# A nanobody against a bacterial DUF736 domain-containing protein

The nanobody covers a patch of strands and loops on its target, a bacterial DUF736 domain-containing protein. The strands present isoleucine, leucine and phenylalanine side chains, a lysine, a glutamate and some backbone open to hydrogen bonding. The loops add a proline and several acidic residues.

Target sequence: MQRIGSFSRTEDGIFEGKVATLTVQIDVKFIPNPDVEDADSKLPDLLAFSNGAEIGAGWAKQEGGKPVFYTIRLDDPSWAAPLNAALFQNKFRSTRFDLVWSRVPARYADDA

Starting nanobody: DVQLQASGGGSVQAGGSLRLSCVASQNNIKFKAQGWYRQVPGSQRERVALIYGKDKLYAGSVEGRFTISRDNAKNSIYLQMNNLKPEDSAVYYCRAVAKRGYWGQGTQVTVSS

Folding the sequences together gives this model.
Amino acid sequence: MQRIGSFSRTEDGIFEGKVATLTVQIDVKFIPNPDVEDADSKLPDLLAFSNGAEIGAGWAKQEGGKPVFYTIRLDDPSWAAPLNAALFQNKFRSTRFDLVWSRVPARYADDA
Amino acid sequence: DVQLQASGGGSVQAGGSLRLSCVASQNNIKFKAQGWYRQVPGSQRERVALIYGKDKLYAGSVEGRFTISRDNAKNSIYLQMNNLKPEDSAVYYCRAVAKRGYWGQGTQVTVSS
């Protein structure tokens, strides 16, 4: 897994930071999704924006009723494939969150 | 309860402009989010533009062409739609979110080639 970004959380609950890979250098905000009205909603918990334009979403993963991390999917028409990552709170700096990239496992990995 | 009244829809040729307005019935509520959504028959309503706190956010399909704004003195939000395309034809709805979400009535936008 590779760290591709570092984020801070604002008082409004927005995560702000940069995503940096070899070919992608963008400012990103993760906004709490105002369209989520109940706990059973299938909508993403976070909306992802770069320079005010939507580029993806995030879904909270919970343990004991508290979010542990978010799974993140970013995509843009100019990219060859979506960018899959996870957003974790930093263990040593509780106001910081790390965006960690991983390549999606091959679908047939369990078949082998 | 909050009532939202949307207006400003109409017919325009491609490349044209329209300005949508949405007024809220109560002026003493601070909304955490306000926005514009659109829907074509048979499809789900999609978010077009959003004000969240101080940030203005747009769907990729309208970025650079549409501008959302808010006038707190008039208890209103607006959507300036420029360089309209036939794909922008839809019913447009405003939304305001506080402890719950409220929807306005739709206003039809029709863009002809």

Residues are numbered sequentially along each chain, without an antibody numbering scheme. Structures and outcomes alike are computed rather than measured, with each ranking reflecting a prediction model's view of the interface. Every candidate is made from, and compared with, the incumbent, the best design so far.

1. The binder gets glutamine in place of Tyr52 and valine in place of Leu57, both in CDR2. The tyrosine hydrogen-bonds to the backbone of target Asp12 and lies against Asp12, Ile14, Ile31 and Pro32, while the leucine rests on target Ile31 and Phe49. The candidate ranks far lower than the starting design. It has no reliable predicted pose, perhaps because two smaller side chains leave the hydrophobic patch poorly covered.

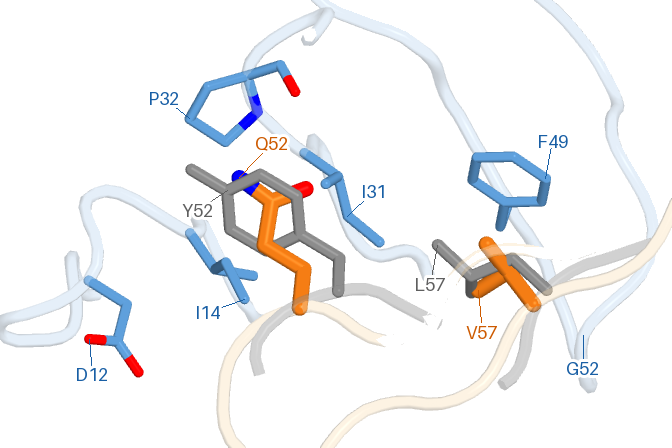
Glutamine in place of Tyr52 and valine in place of Leu57 near target Ile14, Ile31 and Phe49, with old side chains gray, new ones orange and target residues blue. Throughout, dashed lines are the polar contacts of just the one model drawn; the description keeps to bonds found in a majority of the models.

2. Glycine goes in place of Ala33 in CDR1, and phenylalanine in place of Tyr52. The alanine touches target Pro34, and the tyrosine links target Asp12 with the hydrophobic patch. This pair ranks lower. Gly33 makes no lasting contact, and Phe52 keeps target Ile14, Ile31 and Pro32 but loses Asp12. Either the missing hydroxyl or the missing methyl could be responsible.

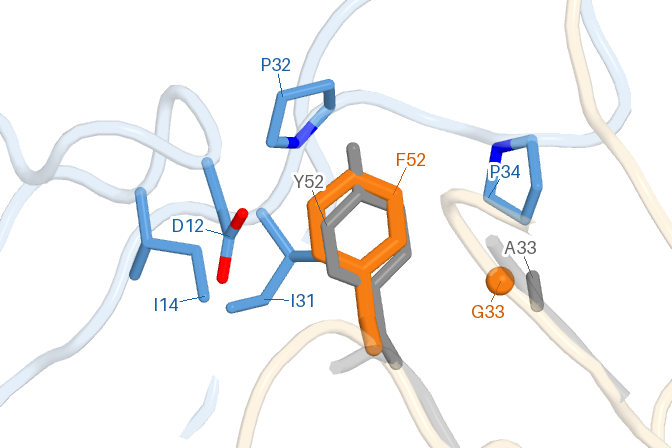
Phenylalanine in place of Tyr52 and glycine in place of Ala33, with target Asp12, Ile14, Ile31, Pro32 and Pro34.

3. CDR2 takes isoleucine in place of Tyr52 and serine in place of Lys56. The tyrosine spans four target residues, whereas the lysine only grazes target Gly52. The result ranks lower. Ile52 reaches target Ile31 alone, and Ser56 grazes as the lysine does, so losing the ring and its hydrogen bond is the likelier cause.

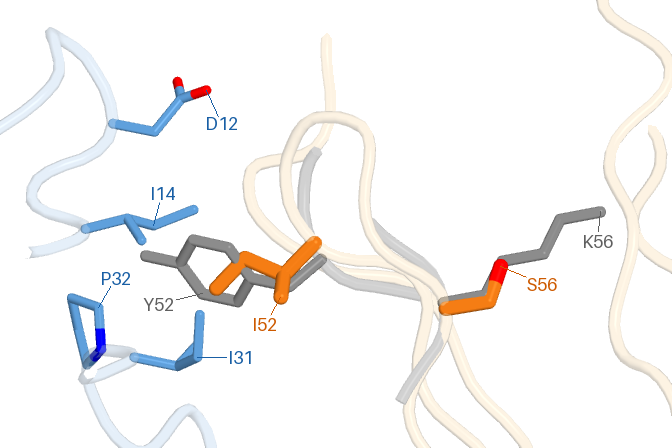
Isoleucine in place of Tyr52 and serine in place of Lys56, with target Asp12, Ile14, Ile31 and Pro32.

4. The mutations are isoleucine in place of Tyr58 in CDR2 and methionine in place of Arg95 in CDR3. Tyr58 pairs backbone to backbone with target Gly52 and Glu54. Arg95 forms salt bridges with target Asp35 and Glu37 and hydrogen-bonds to the Pro34 backbone. The candidate ranks far lower and cannot be placed on the target with confidence. Methionine offers the acidic loop no positive charge, a plausible cause, though the isoleucine may contribute.

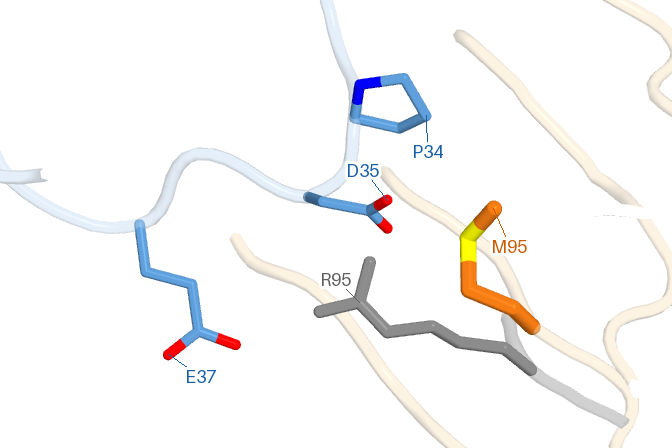
Methionine in place of Arg95, with target Pro34, Asp35 and Glu37.

5. Tyrosine comes in place of Ala59 in CDR2, and tryptophan in place of Val97 in CDR3. The alanine has no consistent contact, and the valine brushes target Pro34. Against the incumbent, this ranks far lower. Tyr59 just reaches target Glu54, and Trp97 target Pro32. These faint contacts do not explain so large a drop.

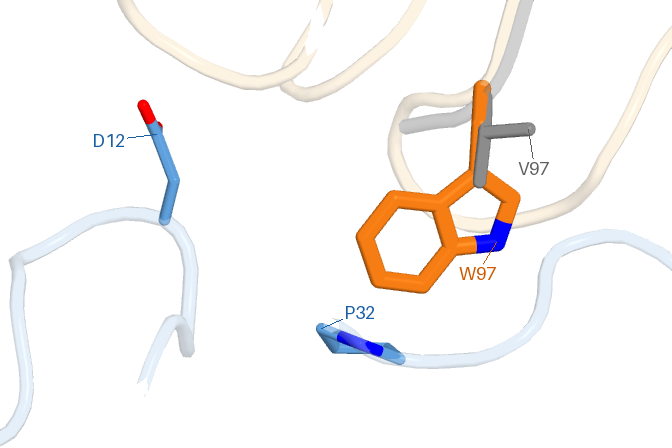
Tryptophan in place of Val97, with target Asp12 and Pro32 and the old binder overlaid on the new pose.

6. This candidate has serine in place of Asp55 in CDR2 and glutamate in place of Arg95. Asp55 forms a salt bridge with target Lys29 but sits near the like-charged Glu16, and Arg95 engages the acidic loop. It ranks lower. Ser55 hydrogen-bonds to target Lys29, while Glu95 puts a negative charge beside target Asp35, and binder Tyr37 loses its packing against that aspartate. Trading the arginine's salt bridges for repulsion probably matters most.

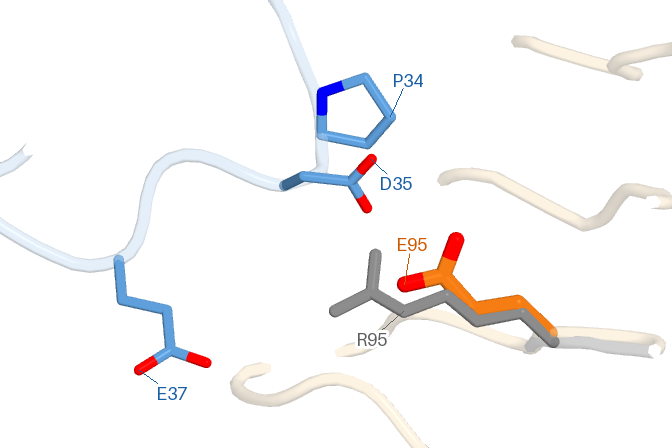
Glutamate in place of Arg95, with target Pro34, Asp35 and Glu37.

7. The binder receives methionine in place of Lys56 and arginine in place of Tyr58. The lysine skims target Gly52, and the tyrosine's backbone bonds to target Gly52 and Glu54. The candidate ranks higher and becomes the incumbent. Arg58 keeps those bonds, adds one to the backbone of target Asn51 and lies against Gly52 and Ala53, while Met56 stays marginal. The added contacts may explain the gain, although neither mutation is tested alone.

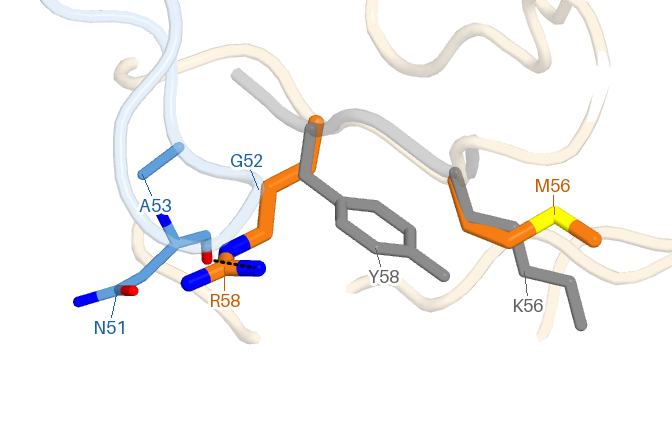
Arginine in place of Tyr58 and methionine in place of Lys56, with target Asn51, Gly52 and Ala53.

8. Leucine goes in place of Asp55, the salt-bridge partner of target Lys29, and phenylalanine in place of Arg58, which contacts the target from Asn51 to Glu54. Together they rank higher, and both carry forward. Leu55 settles against target Ile14 and Lys29, and Phe58 retains only the backbone pairing. Extending the hydrophobic contact, and removing an acid from a binder that faces an acidic surface, may outweigh the lost interactions.

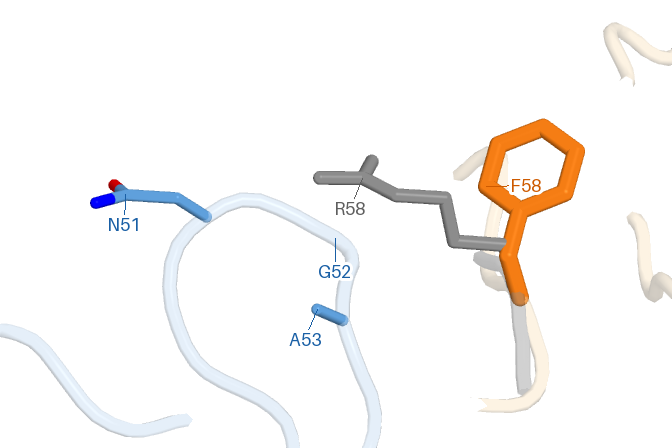
Phenylalanine in place of Arg58, with target Asn51, Gly52 and Ala53.

9. The binder takes glutamate in place of Tyr52 and tyrosine in place of Leu57. Between them, the old residues cover target Ile14, Ile31, Pro32 and Phe49 and bond to the Asp12 backbone. This ranks far lower, and no dependable pose emerges. Glutamate would bring a negative charge to a nonpolar patch beside target Asp12, and tyrosine may be too large for the leucine's place.

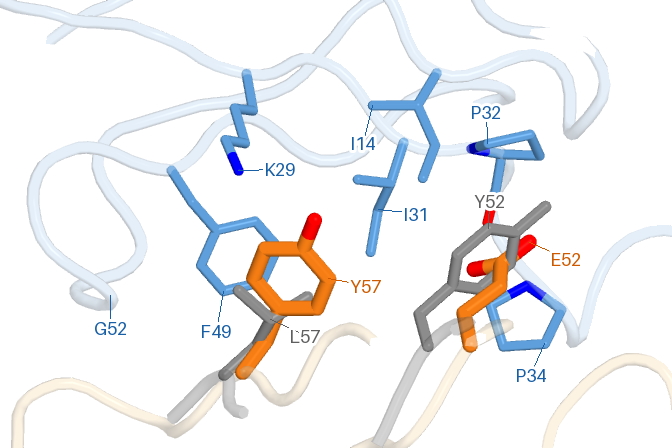
Tyrosine in place of Leu57 and glutamate in place of Tyr52, with target Ile14, Ile31, Pro32 and Phe49.

10. Serine comes in place of Gly53 in CDR2, and threonine in place of Val97. The glycine has no steady partner, and the valine lightly touches target Pro32. Ranking higher, the candidate takes over as incumbent. Ser53 sits against target Asp12 and hydrogen-bonds to it, whereas Thr97 only brushes target Pro34. A small hydroxyl donor suits an aspartate, making the serine the likelier contributor.

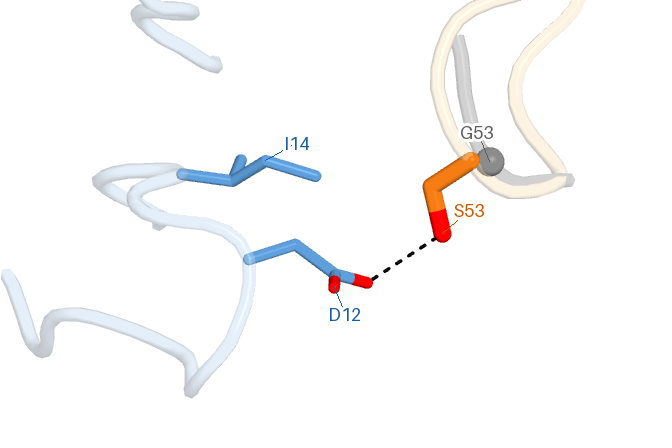
Serine in place of Gly53, with target Asp12 and Ile14.

11. CDR3 gets asparagine in place of Arg95 and histidine in place of Gly101. The arginine holds target Pro34, Asp35 and Glu37, and the glycine scarcely reaches Glu37. The pair ranks lower. His101 bonds to the backbone of target Pro34 and leans on Glu37, but Asn95 has no stable contact. The histidine apparently cannot make up for the lost salt bridges.

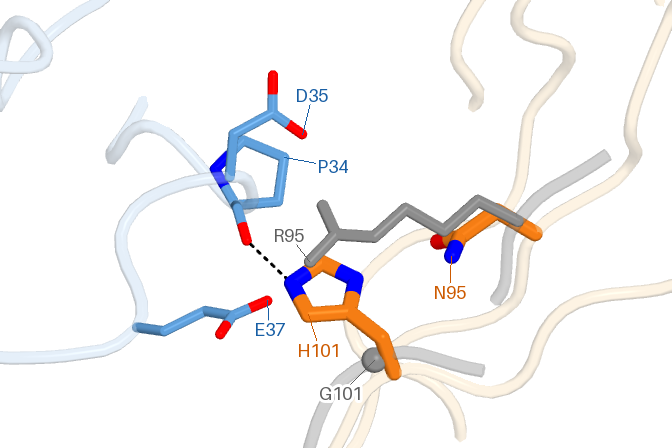
Histidine in place of Gly101 and asparagine in place of Arg95, with target Pro34, Asp35 and Glu37.

12. The mutations are arginine in place of Leu57, which rests on target Ile31 and Phe49, and threonine in place of Ala59, which now grazes target Glu54. The candidate ranks far lower. Arg57 merely skims target Gly52, and Thr59 skims target Phe49, Gly52 and Glu54. Binder Phe58 loses its backbone pairing, and framework Glu63 leaves target Ala53. A charge on the hydrophobic patch may dislodge this whole stretch.

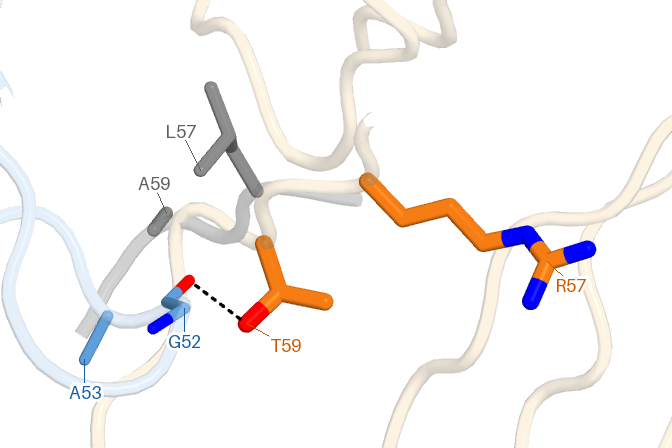
Arginine in place of Leu57 and threonine in place of Ala59, with target Gly52 and Ala53 and the old binder overlaid on the new pose.

13. Threonine goes in place of Ser53, which hydrogen-bonds to target Asp12, and arginine in place of Phe58, which pairs with target Gly52 and Glu54. This combination ranks lower. Thr53 touches target Asp12 without the hydrogen bond. Arg58 keeps the pairing and again lies against target Gly52 and Ala53, but binder Leu57 shifts from target Ile31 to Gly52, and binder Glu63 loses target Ala53. The missing bond or the shifted leucine could account for the drop.

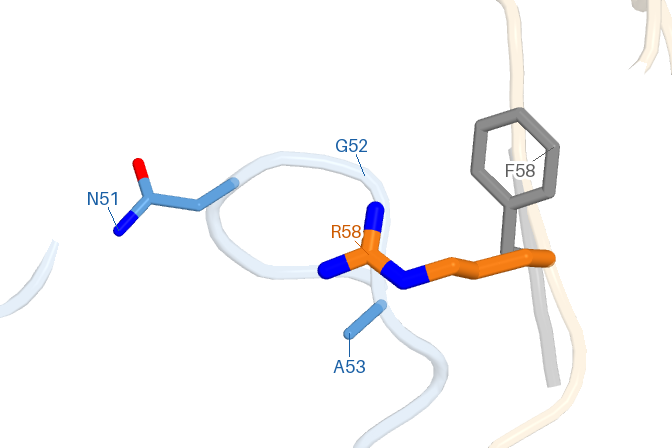
Arginine in place of Phe58, with target Asn51, Gly52 and Ala53.

14. This candidate carries valine in place of Leu57 and glutamate in place of Gly101. The leucine spans target Ile31 and Phe49, and the glycine is just in touch with target Glu37. It ranks far lower. Val57 contacts target Phe49 and Gly52 but misses Ile31, and Glu101 sits near the like charge of target Glu37. Shorter reach and repulsion are both plausible costs.

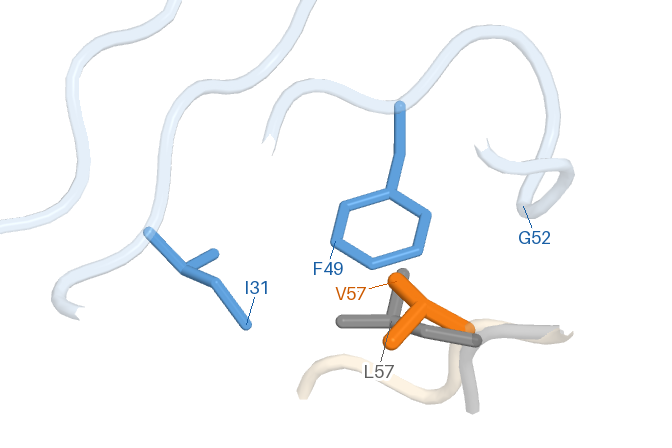
Valine in place of Leu57, with target Ile31, Phe49 and Gly52.

15. CDR2 receives phenylalanine in place of Leu55, which lies on target Ile14 and Lys29, and valine in place of Phe58, the backbone partner of target Gly52 and Glu54. The result ranks far lower. Both new residues keep these contacts, and binder Leu57 gains one with target Gly52, so the contacts leave the outcome unexplained.

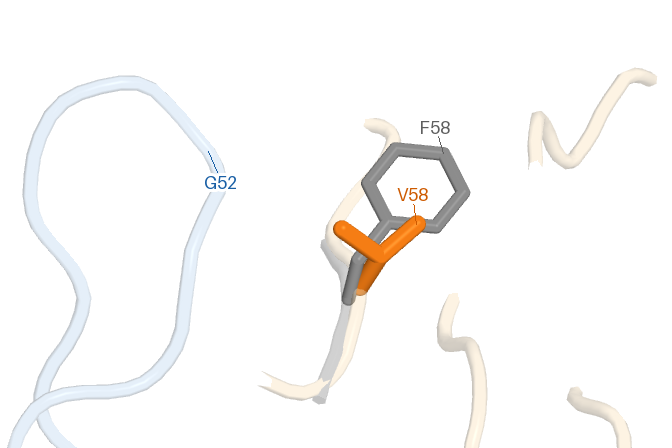
Valine in place of Phe58, with target Gly52.

16. The binder gets aspartate in place of Ser53 and arginine in place of Leu57. The serine bonds to target Asp12, and the leucine covers target Ile31 and Phe49. This ranks far lower than the incumbent, and its position on the target is uncertain. Asp53 probably repels target Asp12, while arginine again brings a charge to a nonpolar surface.

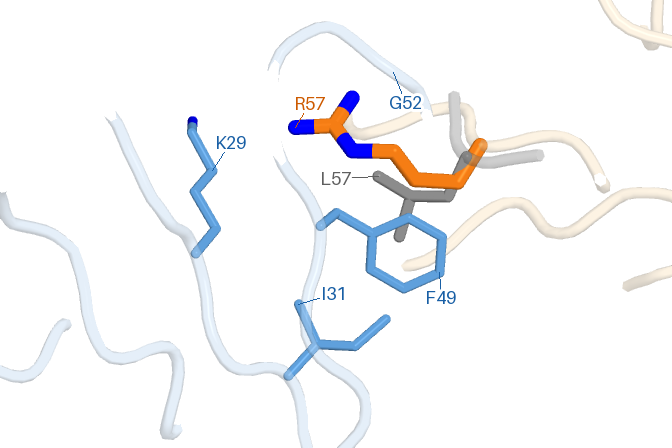
Arginine in place of Leu57, with target Lys29, Ile31, Phe49 and Gly52.

17. Glutamine comes in place of Leu50 in CDR2, and proline in place of Arg95. The leucine presses on target Pro34, and the arginine bonds to that proline's backbone and to target Asp35 and Glu37. The candidate ranks far lower, with no trustworthy pose. Both mutations probably loosen the hold on the same loop, and proline may also distort the binder's backbone.

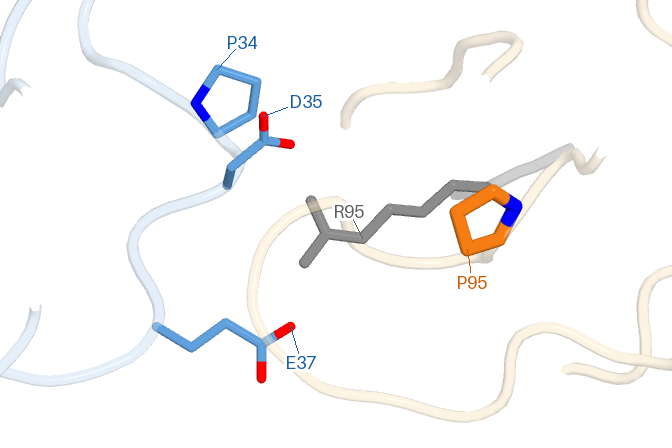
Proline in place of Arg95, with target Pro34, Asp35 and Glu37 and the variant overlaid on the earlier design's pose.

The best design overall is candidate 10, which ranks far higher than the start and has a confidently predicted interface. It carries serine in place of Gly53, leucine in place of Asp55, methionine in place of Lys56, phenylalanine in place of Tyr58 and threonine in place of Val97.

Final nanobody: DVQLQASGGGSVQAGGSLRLSCVASQNNIKFKAQGWYRQVPGSQRERVALIYSKLMLFAGSVEGRFTISRDNAKNSIYLQMNNLKPEDSAVYYCRATAKRGYWGQGTQVTVSS

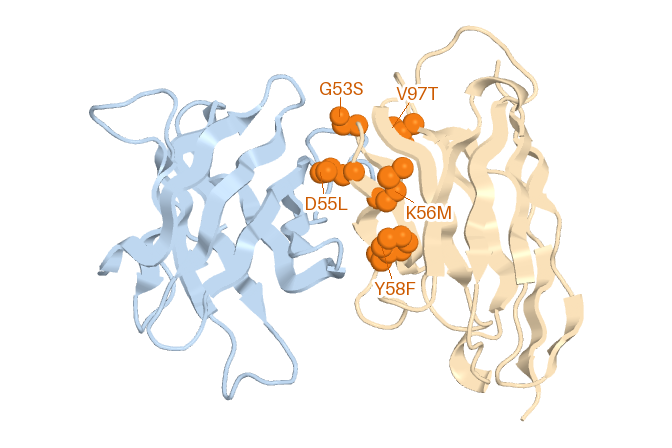
The final complex, with the target pale blue, the binder pale orange and side chains that differ from the start as orange spheres.

The predictions favor a binder whose CDR2 covers the target's hydrophobic strands. That means tyrosine at 52, with its ring on target Ile14, Ile31 and Pro32 and a hydrogen bond to the Asp12 backbone, and leucine at 57, spanning target Ile31 and Phe49. Serine at 53 for target Asp12 and leucine at 55 for target Ile14 and Lys29 appear to extend this surface. Binder position 58 pairs with the target through its backbone, with phenylalanine in the best design.

At the acidic loop, the predictions favor arginine at binder position 95 for target Asp35 and Glu37, with the binder's nonpolar Ala33 and Leu50 against target Pro34. Framework Tyr37 and Arg47, never mutated here, also engage target Asp35, and Arg47 reaches target Glu54 and Leu47.

Lower rankings accompany every replacement of binder Tyr52, Leu57 or Arg95, new acids facing target Asp12, Asp35 or Glu37, large aromatics at binder positions 59 and 97 together, and Phe55 combined with Val58. Because all the mutations come in pairs, each single-position preference remains an inference.